A binder for this site on thioredoxin from a Desulfurococcaceae archaeon has to cover a patch of hydrophobic and aromatic side chains while also accommodating the charged and amide groups around it. Every verdict on binding here describes the quality of a computed structure, and neither structures nor verdicts have been checked by experiment.

Target sequence: MSLEKDILELLKKMLSSSAEGKKGREGLELDKVEADSPHGIYVYDFNKEKWILKQVSGNPALPWSDGYYVVYFDNTRCPACRNYDNYWFPFVKVFGRMFPEVNYVIVLCDWFARECVSEAASGAFKKFDVHASPTTILLRVSNSEIREKIEVSGVKKIDELLKLITELTSKK

Starting minibinder, 77 residues: MSEAELIEEVLKKIREEKKEIREDLKKKPPYAVPANFSPEEKEAYWREQKIVLKDLLEQLEDMEAILEFMLARLKRQ

The two are predicted to dock like this:
């Protein structure tokens, strides 16, 4: 057995174990949602300054109430998502309170659904028809209906996020 | 919360984040890297992350300057 094959088998085992270990418990609190974090739907809690794992199982409840949503569809295997993290997490932590009616959400899953261990996250990718990563979807919800949906692809920097969210929240 | 109070809170968070970024730029690597990366892959990942962190720092500095100007104007009213 070649050394190369032994290394490959170890890497496969590590990747498989990581995927199996990504089942989280709803209510989990994280400073950041990273590629090795449990799959699921996370929401930012400004009082705790934490990302809360809101839903792992069942049909996605997103959007769960009237208001505004900024939803980051995060693919664990996507290098561009890792770059976007560097803008997204500081943006929400630093500037998010400027938009008090906005829910900041991360849907974390594998881009290729067969490796997503969260039914809710996989379902959210399907519900919103997300086929690229990173994807940011902005929603205005009123009377339990989505009234406006803005979908943008790729890394968005601080100024771009501010502009998009300002546009969303200035509409009635 | 008043407009001035919100701007002050955001400025405080900008300054805290800038401090954290500057500390991260001194580390090698500043973030955890996947355990399965080779030494070369770790170095390339860190190099890319440093570029992004420097860009983020510049954006925060620009926003800080704008917000400081707005706050000063509000306090003169």
């Amino acid at each position: 057995m070649s050394l190369e094959k032994d290394i490959l088998e170890l890497l496969k085992k590590m990747l498989s174990s990581s995927a199996e270990g990504k089942k989280g418990r709803e209510g989990l609190e994280l400073d950041k949602v990273e590629a090795d974090s449990p799959h699921g739907i996370y929401v930012y809690d400004f009082n705790k300054e934490k990302w809360i794992l809101k839903q792992v199982s069942g049909n996605p409840a997103l959007p769960w109430s009237d208001g505004y949503y900024v939803v980051y569809f995060d693919n664990t295997r996507c290098p561009a998502c890792r770059n976007y993290d560097n803008y997204w997490f500081p943006f929400v932590k630093v500037f998010g309170r400027m938009f008090p009616e906005v829910n900041y959400v991360i849907v974390l899953c594998d881009w290729f659904a067969r490796e997503c261990v969260s039914e809710a996250a996989s379902g959210a990718f399907k519900k919103f028809d997300v086929h690229a990563s990173p994807t940011t979807i902005l929603l205005r919800v009123s009377n339990s209906e989505i009234r406006e949906k803005i979908e943008v692809s790729g890394v968005k920097k601080i100024d771009e996020l501010l502009k998009l969210i300002t546009e969303l929240t200035s509409k009635k | 919360m008043s407009e001035a109070e919100l701007i002050e809170e955001v400025l405080k968070k900008i300054r805290e984040e800038k401090k954290e970024i500057r500390e991260d730029l001194k580390k090698k690597p500043p973030y955890a890297v996947p355990a399965n990366f080779s030494p070369e892959e770790k170095e390339a990942y860190w190099r890319e992350q440093k570029i992004v962190l420097k860009d983020l720092l510049e954006q925060l500095e620009d926003m800080e300057a704008i917000l400081e100007f707005m706050l000063a104007r509000l306090k003169r009213q």

The binder meets the target with two helices joined by a loop. On helix 1, Val10 and Ile14 cover target Val94 and Phe95, while Lys13 and Glu17 form salt bridges with target Glu49 and Lys93. Helix 2 runs past target Asn83, Asn86 and Tyr87 toward Ile158.

The first design carries Leu56Ala, in helix 2, and comes out far ahead of the start in the prediction. The leucine lies against target Tyr87, Pro90 and Ile158, whereas alanine reaches only Tyr87. The binder shifts, however, and its Val52, Leu53 and Leu60 gain contacts with target Asn83, Asn86 and Ile158, respectively. The smaller side chain probably lets the whole helix settle more snugly. This becomes the best design so far.

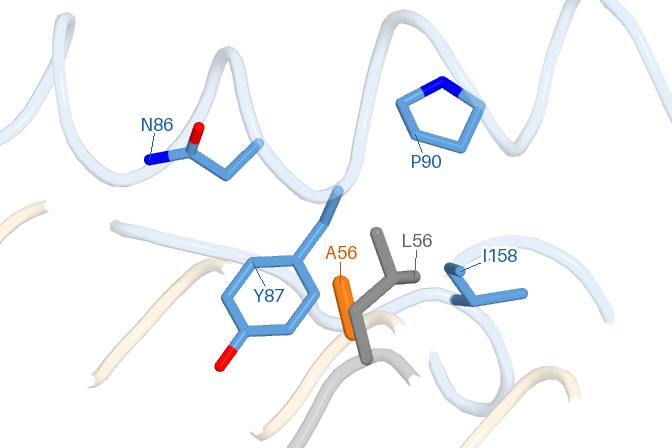
Leu56Ala beside target Asn86, Tyr87, Pro90 and Ile158, with the old side chain gray, the new one orange and target residues blue. The close-ups each come from a single predicted structure, whose polar contacts are dashed; the text follows the consensus of the predictions, so the two can differ.

Glu9Tyr, Gln49Asn and Met63Gln together rank far worse and are dropped. In the best design so far, Glu9 grazes target Arg97, Gln49 hydrogen-bonds to target Asn83 and Asn86, and Met63 rests among target Phe95, Ile158, Asp159 and Leu162. The variant cannot be placed reliably. An amide at 63 may suit those mostly nonpolar neighbors poorly, and Asn49 may fall short of its partners, but the effects cannot be separated.

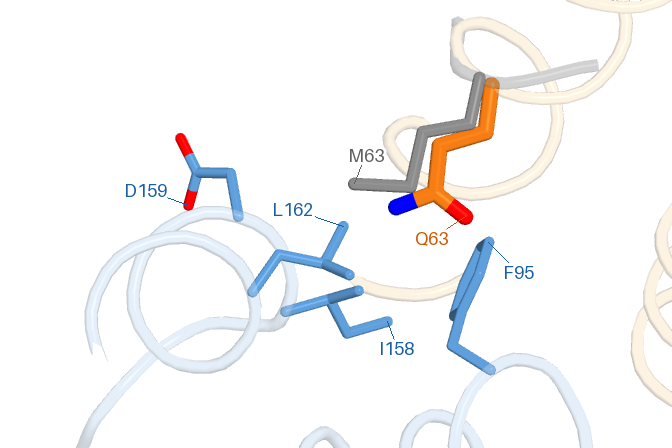
Met63Gln laid onto the earlier pose, near target Phe95, Ile158, Asp159 and Leu162.

With Val10Leu, Asn36Gln and Ala56Gln, the binder scores far below the best design so far, which stands. Beforehand, Val10 touches target Phe95 and Met98, loop residue Asn36 skims target Ser16 and Ser17, and Ala56 meets target Tyr87. No dependable complex emerges afterward. Renewed bulk at 56 is a plausible cause, though either other mutation could contribute.

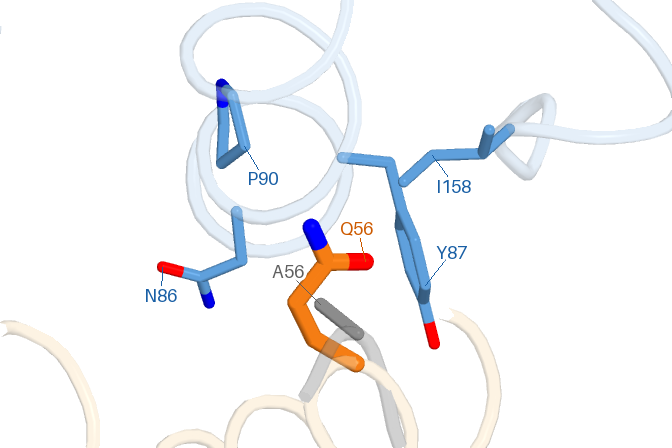
Ala56Gln with target Asn86, Tyr87, Pro90 and Ile158.

Gln59His, alone, is predicted to be severely damaging and is not kept. From helix 2, the glutamine lies along target Lys157 and Ile158 and hydrogen-bonds to Asp159 and the Ile158 backbone. With histidine, the binder's placement is uncertain. A rigid ring probably cannot reproduce the bonding geometry of the flexible amide side chain.

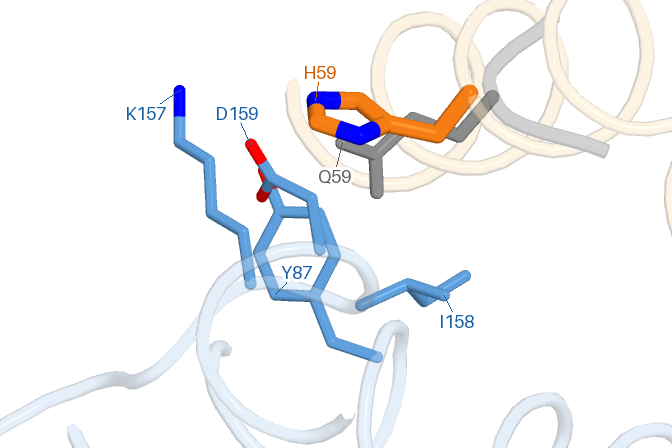
Gln59His with target Tyr87, Lys157, Ile158 and Asp159.

Tyr45His, in helix 2, is predicted to be tolerated, ranking about level with the best design so far. Tyrosine leans on target Arg82, while histidine meets Pro79 instead, and binder Glu48 gains contact with target Asn83. The exchange appears even, and Tyr45 stays.

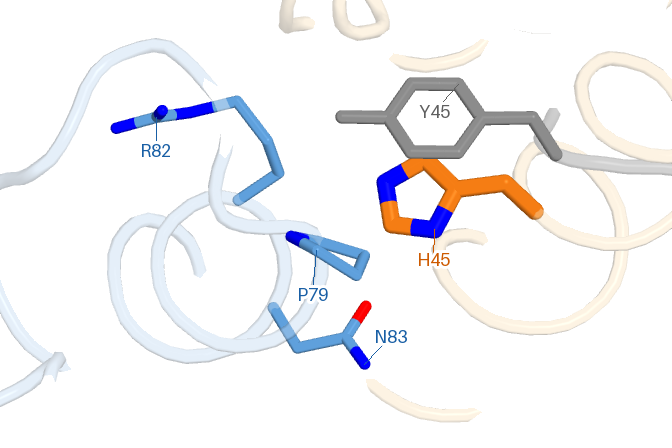
Tyr45His with target Pro79, Arg82 and Asn83.

A design combining Tyr45Val, Leu53Asn and Gln59Trp is far less likely to bind, by the model, and is set aside. The original residues touch target Arg82, Asn86 and the Lys157 to Asp159 stretch, respectively, and the variant finds no convincing position. Losing the Gln59 hydrogen bonds would fit the earlier histidine result, although tryptophan is not tested alone.

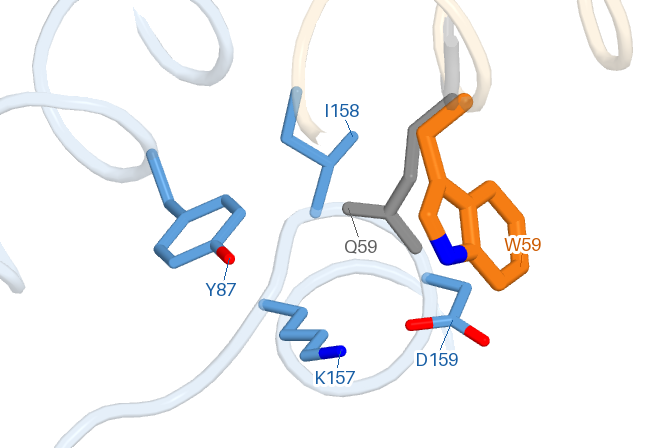
Gln59Trp superimposed on the earlier pose, with target Tyr87, Lys157, Ile158 and Asp159.

Glu9Pro with Leu53Met ranks better, and both mutations are carried forward. Position 9 gives up its faint contact with target Arg97, and Met53 only brushes target Asn86, which leucine contacts more fully. These contacts do not explain the gain, and neither mutation can be credited individually.

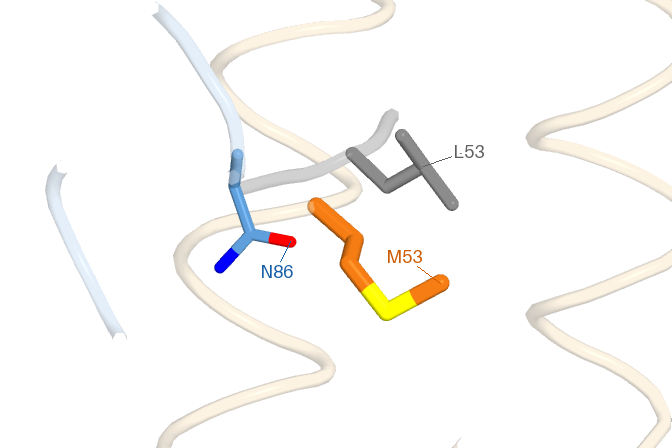
Leu53Met next to target Asn86.

Glu17Asp, Tyr31Trp and Tyr45Gln come out far behind in the prediction and are discarded. Asp17 retains the salt bridge to target Lys93 and the contacts with Pro90 and Val94. In the loop, Trp31 meets target Glu34 more fully than tyrosine does. Gln45 trades a light touch on target Arg82 for hydrogen bonds to Asn83 and the Pro79 backbone. Nothing in these contacts accounts for the drop, so a busier interface need not rank better.

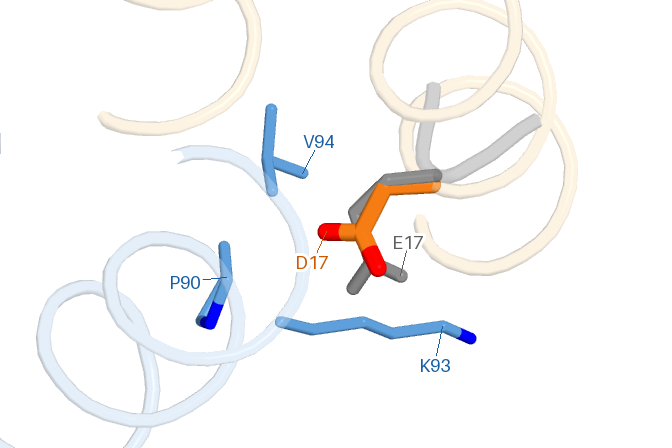
Glu17Asp with target Pro90, Lys93 and Val94.

The single mutation Ile14Tyr scores far below the best design so far. Isoleucine sits against target Val94 and Phe95, and the tyrosine variant has no trustworthy bound arrangement. An aromatic ring may be too large for this space beside helix 1. Ile14 is retained.

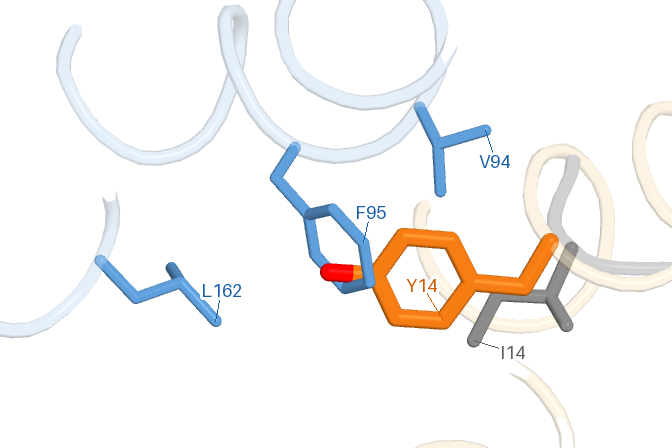
Ile14Tyr laid onto the earlier pose, near target Val94, Phe95 and Leu162.

Lys13Tyr, Asp55Leu and Leu60Gln are jointly predicted to be very damaging, and none is kept. Lys13 pairs with target Glu49, Asp55 pairs with target Lys157 and hydrogen-bonds to Tyr87, and Leu60 covers target Phe95 and Ile158. The model cannot seat the variant with confidence. Removing matched charges and putting an amide on a hydrophobic patch could each be costly.

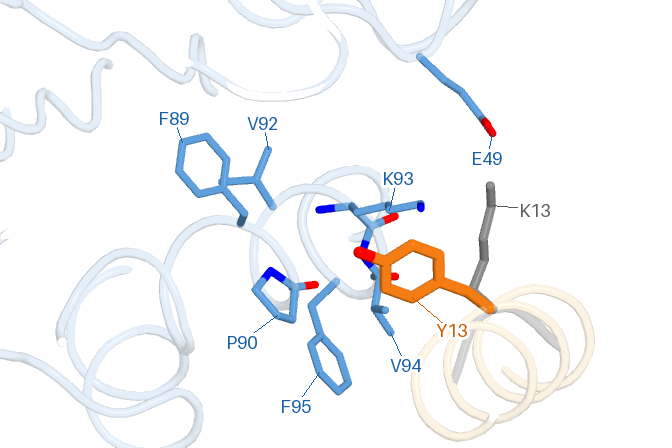
Lys13Tyr superimposed on the earlier pose, among target residues including Glu49, Lys93 and Val94.

Tyr31Gly, Ala32Ser and Tyr45His together score above the best design so far and replace it. Gly31 loses a marginal contact with target Glu34, position 32 makes no consistent contact either way, and His45 rests against target Arg82, which tyrosine by now only grazes. Since Tyr45His alone is neutral in an earlier background, the gain may involve the loop mutations or the combination.

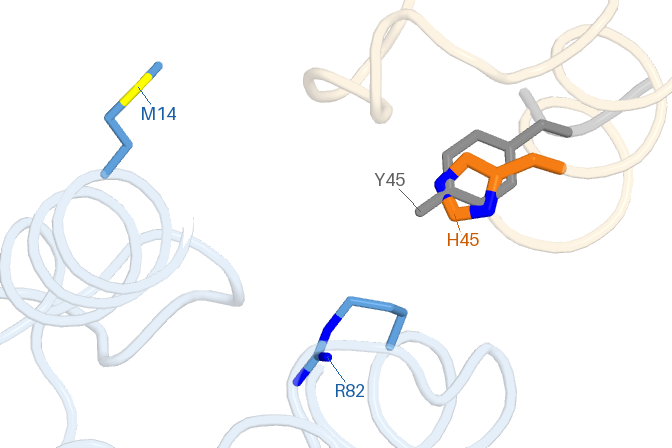
Tyr45His with target Met14 and Arg82.

Val33Ser, in the loop, makes the design more likely to bind, by the model, and is adopted. Valine has no lasting contact, and serine only skims target Ala35 and Arg82. Nearby, binder Ala35 gains contacts with target Thr76 and Arg77, and His45 hydrogen-bonds to the target's Pro79 backbone, although Val10 loses target Met98. A small polar residue may allow the loop to lie closer to the target.

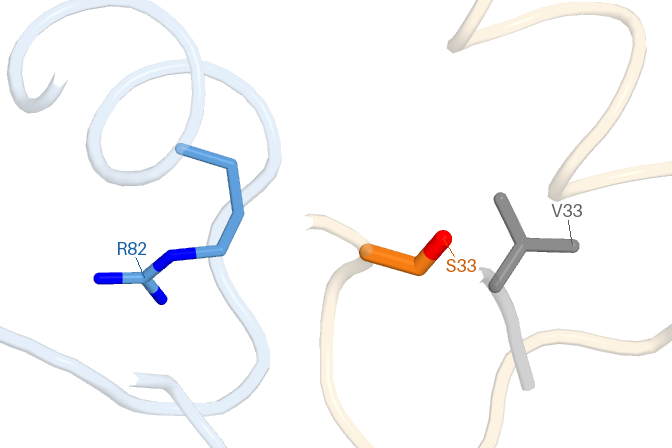
Val33Ser near target Arg82.

Gln59His, tried in this newer background, ranks worse, so glutamine stays. Histidine touches target Lys157, Ile158 and Asp159 but makes neither of glutamine's hydrogen bonds. This supports the inference that position 59 needs well-placed polar groups as well as surface contact.

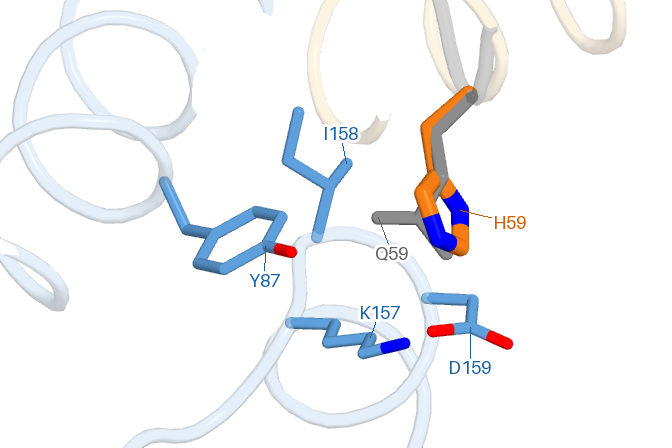
Gln59His amid target Tyr87, Lys157, Ile158 and Asp159.

The loop mutations Ser33Ala, Asn36Gly and Phe37Asp come out behind in the prediction and are not adopted. The light contacts at 33 and 36 vanish, as does that of Phe37 with target Pro79. Binder Pro34 also leaves target Arg77, Cys78 and Arg82. The loop seems to lift away, and new hydrogen bonds from Gln49 to target Asn83 and Asn86 apparently do not compensate.

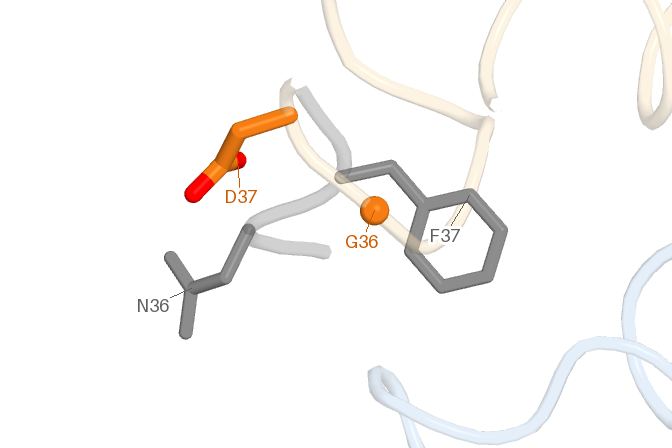
Asn36Gly and Phe37Asp, with the old binder laid onto the new pose and no target residue close enough to draw.

Lys13Tyr with Ile14Phe ranks far worse and is rejected. Tyr13 exchanges the salt bridge with target Glu49 for hydrogen bonds to Glu49 and Arg97. Phe14 still meets target Val94 and Phe95, but binder Val10 loses Phe95 and binder Ala35 loses target Arg77. Crowding at 14 would agree with the Ile14Tyr result, though the lost charge may matter too.

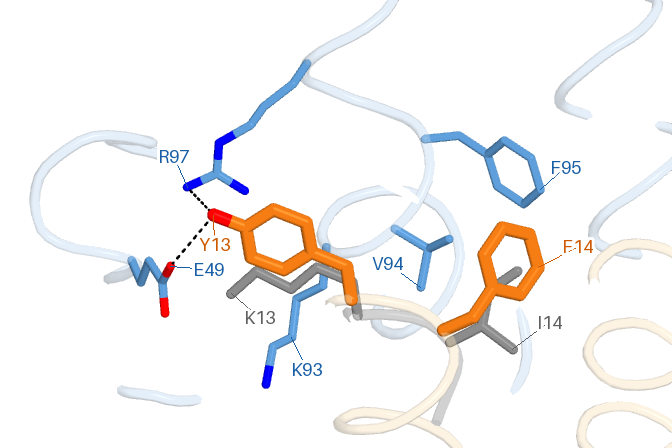
Lys13Tyr and Ile14Phe with target Glu49, Lys93, Val94, Phe95 and Arg97.

The best design overall carries Glu9Pro, Tyr31Gly, Ala32Ser, Val33Ser, Tyr45His, Leu53Met and Leu56Ala. It ranks far better than the start, and its interface is predicted with confidence.

Final sequence: MSEAELIEPVLKKIREEKKEIREDLKKKPPGSSPANFSPEEKEAHWREQKIVMKDALEQLEDMEAILEFMLARLKRQ

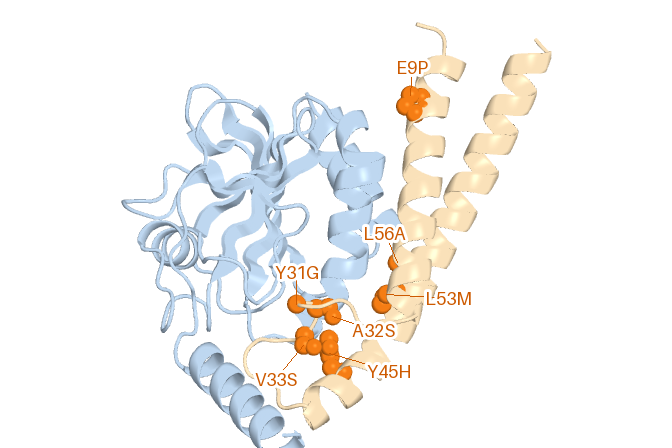
The final complex, with the target pale blue, the binder pale orange and side chains that differ from the start as orange spheres.

The predictions favor aliphatic side chains over the target's hydrophobic patch: binder Val10, Ile14, Leu60 and Met63 around target Phe95, with Val52 and a small Ala56 against target Tyr87. Around that core, the favored design pairs Lys13 with target Glu49, Glu17 and Glu20 with target Lys93, and Asp55 with target Lys157, while Gln59 hydrogen-bonds to target Ile158 and Asp159. Serine is preferred to valine at 33, with binder Pro34, Ala35, Phe37 and His45 covering the target from Thr76 to Asn83. The clearest things to avoid, by the model, are leucine at 56, tyrosine at 14 and histidine at 59. Combined mutations also argue, less directly, against other bulky residues at those positions, polar residues at 60 and 63, removing the charges at 13 and 55, and stripping the loop of its side chains at 36 and 37.